Mutations in a minibinder against the ferric uptake regulation protein

The target is the ferric uptake regulation protein from Burkholderiales.

Target sequence: MKKNAPDFQSLAEEQLRSSSLRTTDARIRVLATLLGARHALSHQDVQDKLVDMDRVTLYRALDGLTDAGLAHKISGDDRVFRYNAGVEETEAGHGHAHHHQHGHFKCTRCAKVFCIDNVDEKLFNTDMDSKQGNSSLTLRQQLQKILQSTLGKGFQSHEVELTIKGWCAECALQAK

Starting binder sequence: SEARLEREFYYYYMELYSLIKKRRRGEPDEEEFERAYRAMKRALGDVREEYRRVIDFLRREYYR

Computed backbone of the complex, before any changes:
Amino acid sequence: MKKNAPDFQSLAEEQLRSSSLRTTDARIRVLATLLGARHALSHQDVQDKLVDMDRVTLYRALDGLTDAGLAHKISGDDRVFRYNAGVEETEAGHGHAHHHQHGHFKCTRCAKVFCIDNVDEKLFNTDMDSKQGNSSLTLRQQLQKILQSTLGKGFQSHEVELTIKGWCAECALQAK
Amino acid sequence: SEARLEREFYYYYMELYSLIKKRRRGEPDEEEFERAYRAMKRALGDVREEYRRVIDFLRREYYR
Repeated sequence: MKKNAPDFQSLAEEQLRSSSLRTTDARIRVLATLLGARHALSHQDVQDKLVDMDRVTLYRALDGLTDAGLAHKISGDDRVFRYNAGVEETEAGHGHAHHHQHGHFKCTRCAKVFCIDNVDEKLFNTDMDSKQGNSSLTLRQQLQKILQSTLGKGFQSHEVELTIKGWCAECALQAK
Repeated sequence: SEARLEREFYYYYMELYSLIKKRRRGEPDEEEFERAYRAMKRALGDVREEYRRVIDFLRREYYR
């Protein structure tokens, strides 16, 4: 069975209507571009896909979408900011408010940045069945213990970020 | 290079724009704005007329 390509323009319009932002053509087009991308995009990546858009209009759209939580800005290792649209897969409305509570994969070859979904649930907050005396700690608890044993008991962890670096699938294929 | 100029324009623009938004929220920092404005004008003000027009616009927006 053949699926139609997602209608990112309609999805962008829907997200904007449910937000506090006034819906404009520029915001729809920029958000749709971010929604359709397979990785986070720099302002230039977006401009290259929206060749007729005024650059200042584009920058303001990115900023407004970010302020409203419909996009999030990621610092790349090459000192270039990249933007990713919020991910909303369920009716529960976990959407754009969950910016970068997940992880990132940063390609060391092409500098692309990919969001890794559900890292908090899968890795940091996984409940262990063996809670008895076998010292089964969640990963977050283990990291806190390591932090204190290495740097001192006064250190308190408030946030843990996961970043994985390597070659993306495309760069790994080109290397063969 | 042109790619470098466009990247500088983006980063200066976003810095000044964020300071305009701070002023509109009641958190003005005129000294920081004037410093960033002069840096952008010095770096880009004579490169293209389009940049100069945007730089002038950003200053007007700050003091509006």

All structures and binding outcomes described here are computed predictions rather than measurements.

1. The E50T variant is predicted to be far less able to bind the target than the starting design, which serves as the first baseline. E50, on the binder's third helix, forms a salt bridge with target R55. Threonine is shorter and uncharged, and the variant cannot be placed reliably on the target. Loss of the charge pair is a likely cause, and the mutation is dropped.

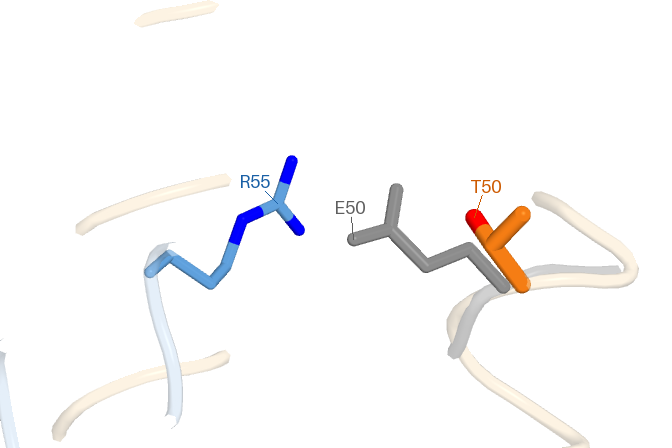
E50T beside target R55, with the old side chain in gray, the new one in orange and target residues in blue. Throughout, dashed lines are the polar contacts of just the one model drawn; the text follows the consensus of the predictions, so the two can differ.

2. Bearing Y10G, the binder is expected to bind less strongly. Y10, on the first helix, rests against target H43 and Y59 and hydrogen bonds to target Y83. Glycine removes that side chain and also tends to destabilize helices. No dependable model of the complex emerges, and the baseline stands.

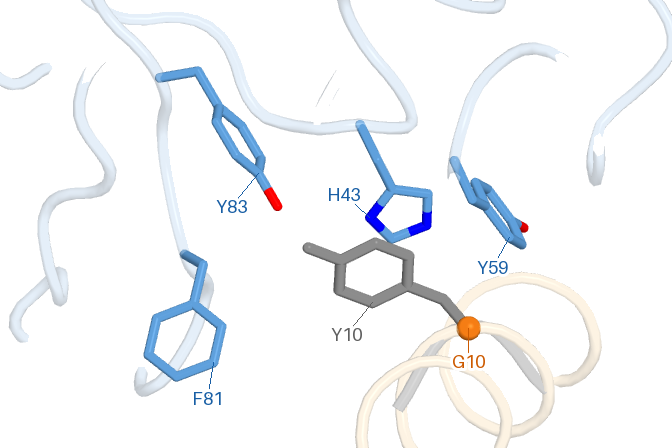
Y10G with target H43, Y59, F81 and Y83.

3. What E6V, E50Y and F57Y do together is sharply reduce predicted binding. Binder E6, on the first helix, and E50 both form salt bridges with target R55, while F57, on the third helix, only grazes target R60. The variant's placement is uncertain. Removing both acidic partners of the arginine may account for the loss, although the mutations cannot be separated. None is kept.

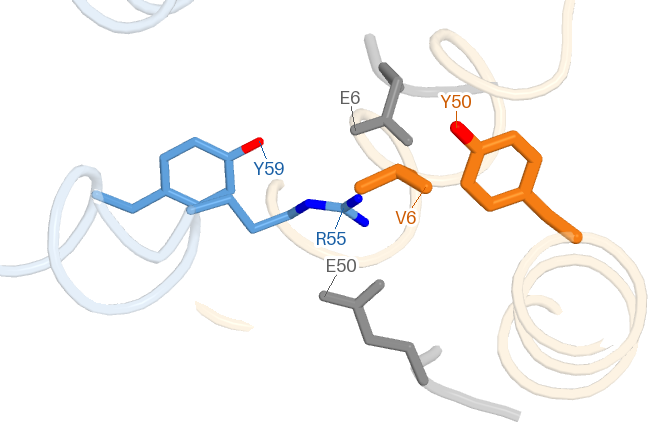
E6V and E50Y with target R55 and Y59.

4. In the E50K and F57Y variant, the modelled association is weaker than in the baseline and has no well-defined geometry. Lysine puts a positive charge where glutamate paired with target R55, and tyrosine adds a hydroxyl near target R60. The result again suggests that binder position 50 prefers an acid, though the contacts do not explain why this pair costs less than E50T. Both mutations are discarded.

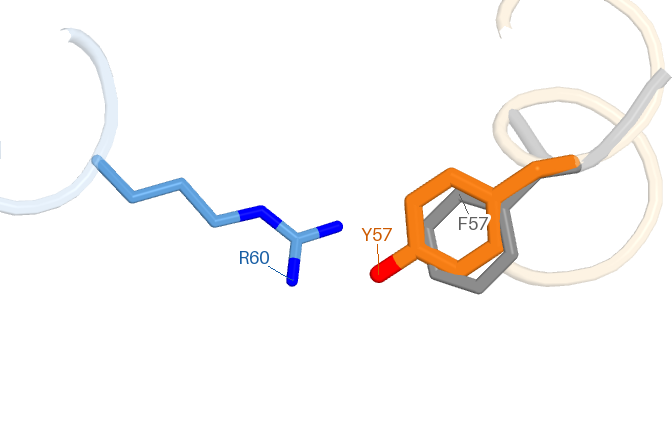
F57Y beside target R60.

5. Should F9I and Y51V be adopted, the target is predicted to be held far more weakly. The ring of binder F9 lies against target R55 and Y59, and Y51, on the third helix, brushes the same arginine. Smaller, branched side chains may cover these flat groups poorly, but the variant yields no trustworthy arrangement to inspect. The starting design remains the baseline.

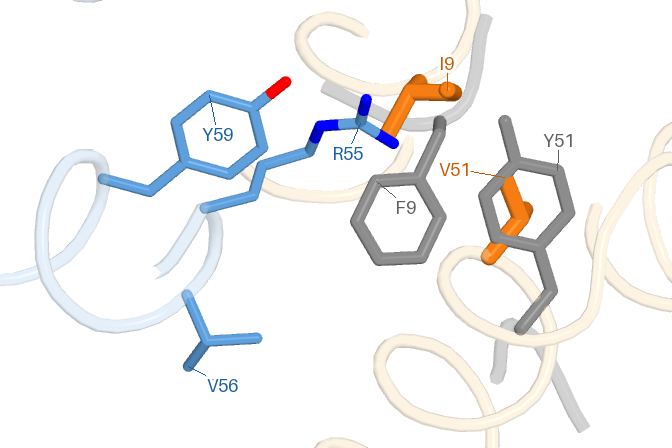
F9I and Y51V with target R55, V56 and Y59.

6. The R7E, Y10G and R42E variant is predicted to be better able to bind the target. Binder R7 has no steady contact, whereas E7 hydrogen bonds to target S42 and the backbone of H43 and Q44, and lies against Q44 and V80. A carboxylate suits such hydrogen-bond donors, apparently enough to offset the nearby negative charge of target D45. Binder G10 gives up the tyrosine's contacts but forms a backbone hydrogen bond to target Y59. Position 42, on the binder's second helix, has no steady contact before or after.

   Elsewhere, binder E8 gains a salt bridge with target R79. Binder Y11 trades its hydrogen bonds to the backbone of target R79 and F81 for close contact with R79 and V80, and binder V54 leaves target V56. Since Y10G alone is unfavorable, the gain seems to require one or both of the other mutations, with E7 the more evident candidate. All three enter the new baseline.

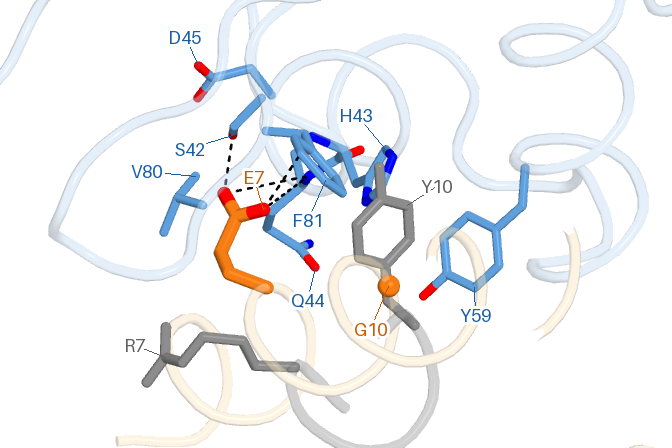
R7E and Y10G with target S42, H43, Q44, D45, Y59, V80 and F81.

7. Bearing Y13V and M14I, the binder is computed to bind much less strongly. On the first helix, Y13 covers target V56 and Y59 and hydrogen bonds to R60, while binder M14 fits against target Y59, D63 and F81. Valine cannot supply that hydrogen bond, and isoleucine lacks methionine's flexible reach. Either change could explain why the complex becomes ill-defined, and neither is retained.

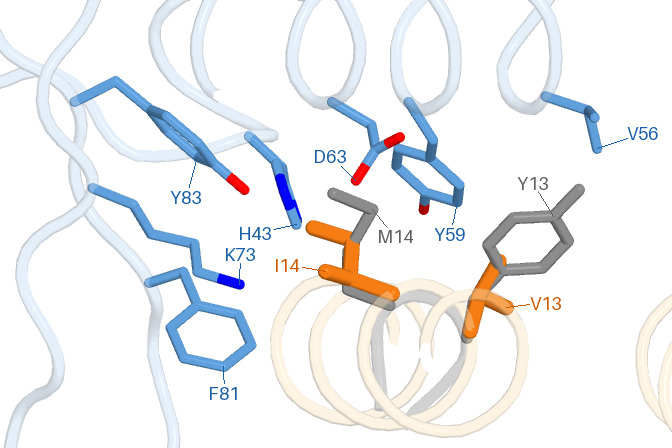
Y13V and M14I with target H43, V56, Y59, D63 and F81.

8. The effect of E6V with E15A is a steep fall in predicted binding. Binder E6 lies along target R55 and pairs with its charge, and binder E15 leans on target F81. Valine offers the arginine no polar partner, and alanine offers the ring little surface. With no reliable structure for the variant, their shares of the loss are unknown. The baseline is unchanged.

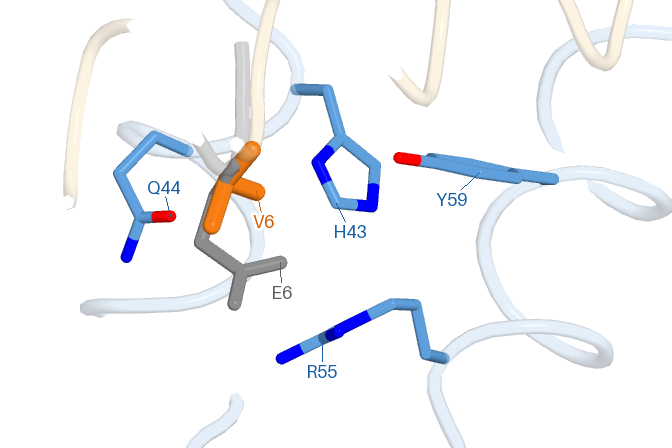
E6V with target H43, Q44, R55 and Y59.

9. In the R4H, Y11F and Y17W variant, the association is expected to be much weaker than in the baseline. Along the binder's first helix, R4 hydrogen bonds to the backbone of target D78, Y11 lies across target R79, V80 and F81, and Y17 meets target R60 and D63. The mutations respectively shorten a hydrogen-bond donor, remove a hydroxyl and enlarge a ring. The binder's position becomes uncertain, no single cause can be assigned, and the set is rejected.

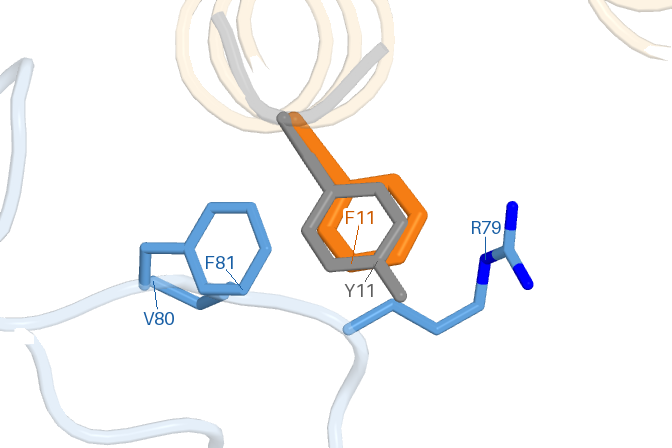
Y11F with target R79, V80 and F81.

10. With Y12K in place, the target is predicted to be held far more loosely, in no clear orientation. Binder Y12 makes only glancing contact with target R79, so lost contact alone hardly explains so large an effect. Lysine may be repelled by the arginine, or the tyrosine may help support the binder's own fold. Y12 stays.

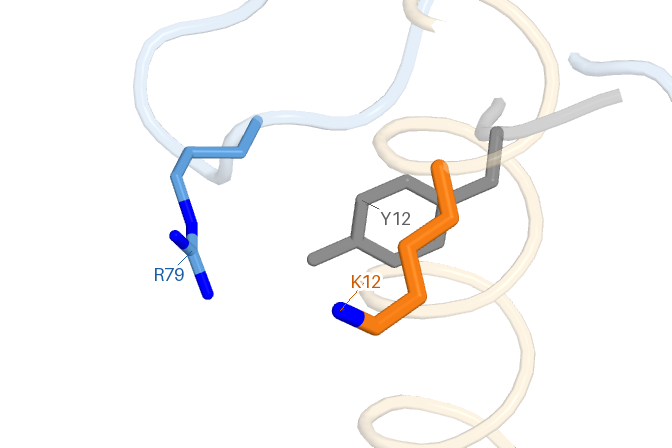
Y12K beside target R79.

11. The Q6-for-E6 exchange (E6Q), together with A39E, is predicted to leave the binder better able to bind. Glutamine replaces the salt bridge to target R55 with a hydrogen bond, still lies along that side chain, and also touches target Q44. A neutral polar group thus appears acceptable here. Position 39, on the binder's second helix, shows no steady contact in this round as either residue, but its new charge could still contribute. The pair is carried forward as the baseline.

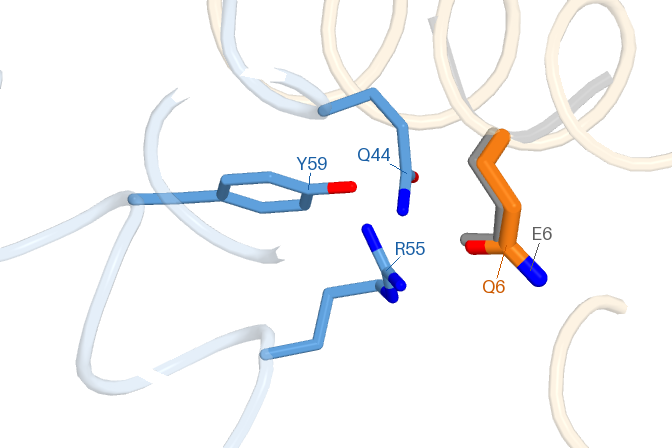
E6Q with target Q44, R55 and Y59.

12. Bearing E8D and F9S, the binder is expected to bind less strongly. Binder E8 by now only skims target R79, and the shorter aspartate has no steady contact. Binder S9 still touches target Y59 and hydrogen bonds to it, but loses the phenylalanine's contact with target R55.

    Binder A3 now meets target Q44, and binder Q6 reaches target H43 and Q47. Binder E7 moves clear of target D45, while binder Y11 loses target V80. These adjustments seem not to compensate for the smaller side chains, and neither mutation is kept.

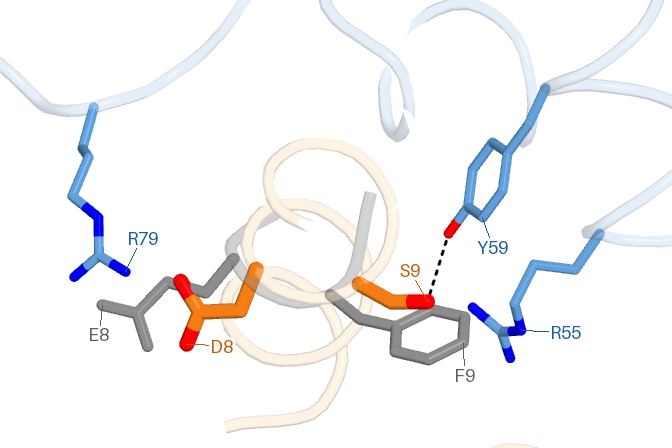
E8D and F9S with target R55, Y59 and R79.

13. What F9Y and M14K do is greatly reduce computed binding, leaving the complex unresolved. Tyrosine preserves the ring facing target R55 and Y59 but adds a hydroxyl. Lysine introduces a charge where methionine sits among target Y59, D63 and F81. The aspartate could in principle pair with it, but burial between aromatic rings may be costly. The two effects cannot be told apart, and the baseline holds.

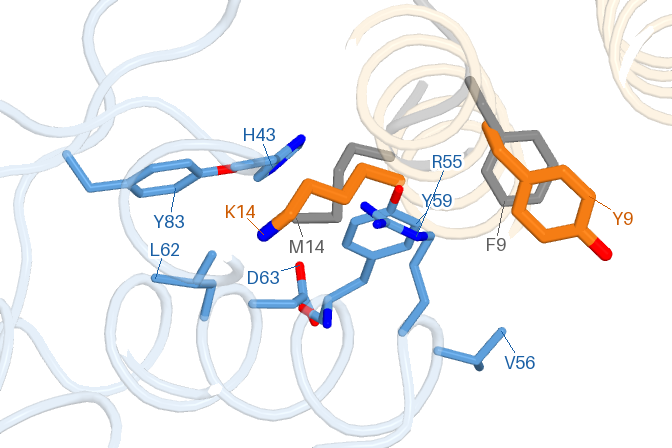
F9Y and M14K with target H43, R55, V56, Y59 and D63.

14. In the Q6D variant, the predicted association is stronger than in the baseline. Glutamine touches target Q44 and R55 and hydrogen bonds to the latter, whereas aspartate gives up that packing and forms a salt bridge with R55. Because the mutation stands alone, the gain belongs to it. Charge is probably only part of the reason, since the glutamate replaced in round 11 also forms this bridge. The shorter acid may present its charge at a better distance, with less flexibility to lose. D6 joins the baseline.

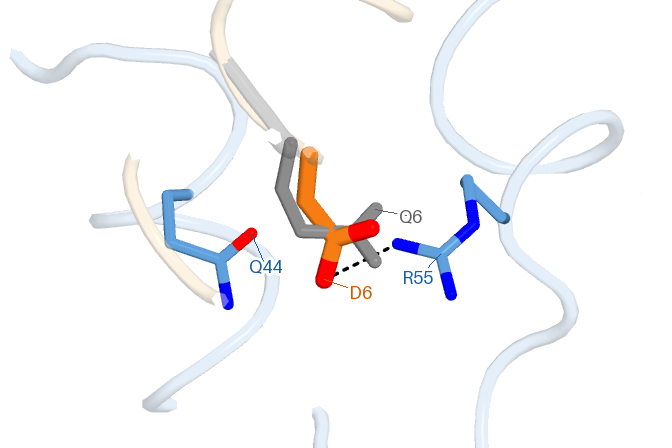
Q6D with target Q44 and R55.

15. Should D6E and M14S be adopted, the target is expected to be held far more weakly. Glutamate lengthens the acid paired with target R55, and serine is too small to fill methionine's place among target H43, Y59, D63 and F81. No credible bound arrangement results. The vacated space is a plausible cause, as glutamate at position 6 supports a defined complex in earlier designs, but this round does not isolate it. Both are dropped.

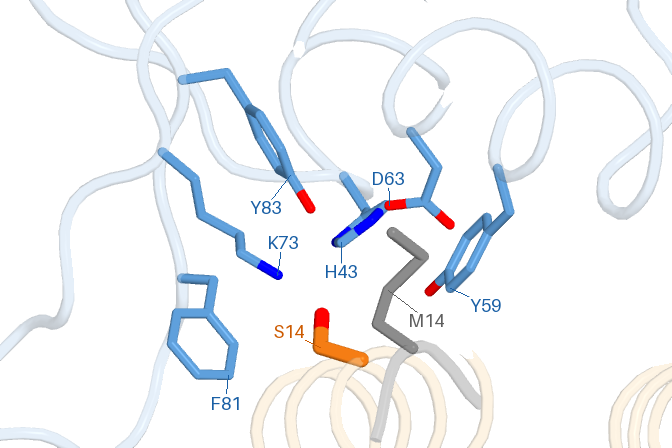
M14S with target H43, Y59, D63 and F81.

16. The D6E, E7Q and Y17F variant is predicted to be much less able to bind. Besides lengthening the partner of target R55, it neutralizes binder E7, which hydrogen bonds to target S42 and the Q44 backbone. It also removes the hydroxyl from the ring lying against target R60 and D63. Each change is chemically modest, yet together they leave the binding mode in doubt. The baseline is retained.

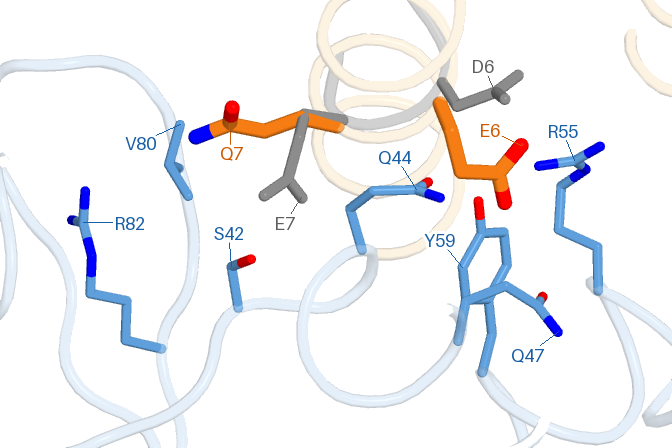
D6E and E7Q with target S42, Q44, R55, Y59 and V80.

17. Bearing K41Y and R64Q, the binder is computed to bind with about the same strength. Position 41 lies on the binder's second helix and position 64 at its C-terminus, and neither has steady contact with the target before or after. A salt bridge appears between binder E61 and target R60 without a clear benefit. The mutations are not adopted.

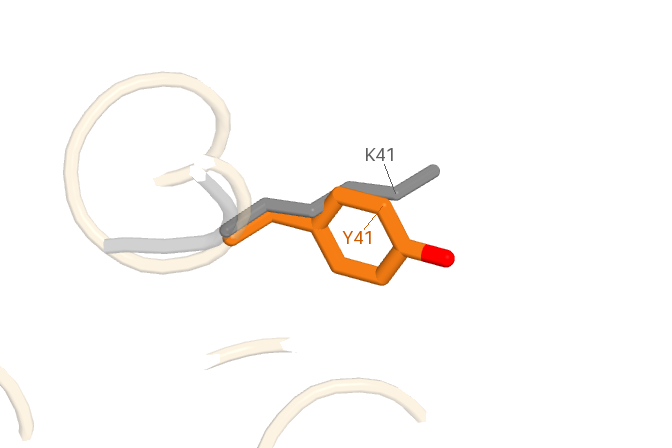
K41Y, with no target residue close enough to be drawn.

18. Together, E7M and E15D cause a large drop in predicted binding. Methionine might still lie against target Q44 and V80, but it is a poor substitute for the carboxylate that hydrogen bonds to target S42 and the Q44 backbone. Aspartate shortens the binder side chain resting on target F81. The variant has no dependable placement, either mutation may be responsible, and both are discarded.

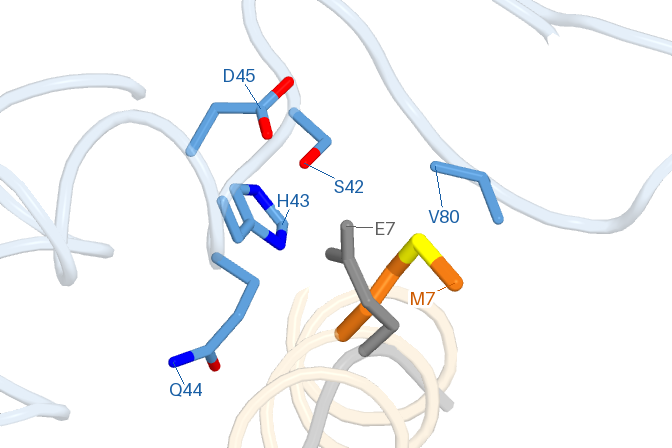
E7M with target S42, H43, Q44, D45 and V80.

The best design overall is the baseline reached in round 14, which carries E6D, R7E, Y10G, A39E and R42E relative to the start. It is predicted to bind far better than the starting design, and its interface is modelled with confidence.

Final binder sequence: SEARLDEEFGYYYMELYSLIKKRRRGEPDEEEFERAYREMKEALGDVREEYRRVIDFLRREYYR

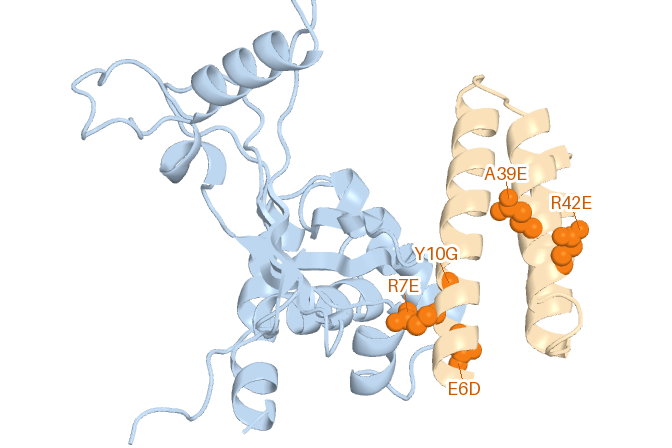
The final complex, with the target in pale blue, the binder in pale orange and the side chains that differ from the start as orange spheres.

The predictions favor a binder whose first helix carries most of the interface, with acids facing the target's arginines. Target R55 is best served by a short acid at binder position 6 and a glutamate at 50, despite the like charge of binder R48 nearby. Glutamate at binder position 7 suits the hydrogen-bond donors of target S42 and Q44. Glycine at 10 appears in the favored combination but is unfavorable on its own. In the final model, target R79 takes a hydrogen bond from binder Y12 and a salt bridge with binder E39, while binder K21 pairs with target D63 and D67.

Between these polar contacts, the predictions favor large aromatic or flexible nonpolar side chains. Binder F9 and Y13 cover target Y59 and its neighbors, Y11 and E15 rest on the strand bearing target F81, and Y17 meets target R60 and D63. Binder M14 fills the space among target H43, Y59, D63 and F81.

The changes to avoid are removing the acid at binder position 50, placing lysine at 12 and introducing glycine at 10 in isolation. Replacing E7, F9, Y11, Y13, M14, E15 or Y17 also accompanies weaker predicted binding, although those positions are only ever weakened in company with other mutations, so the evidence for each is less direct.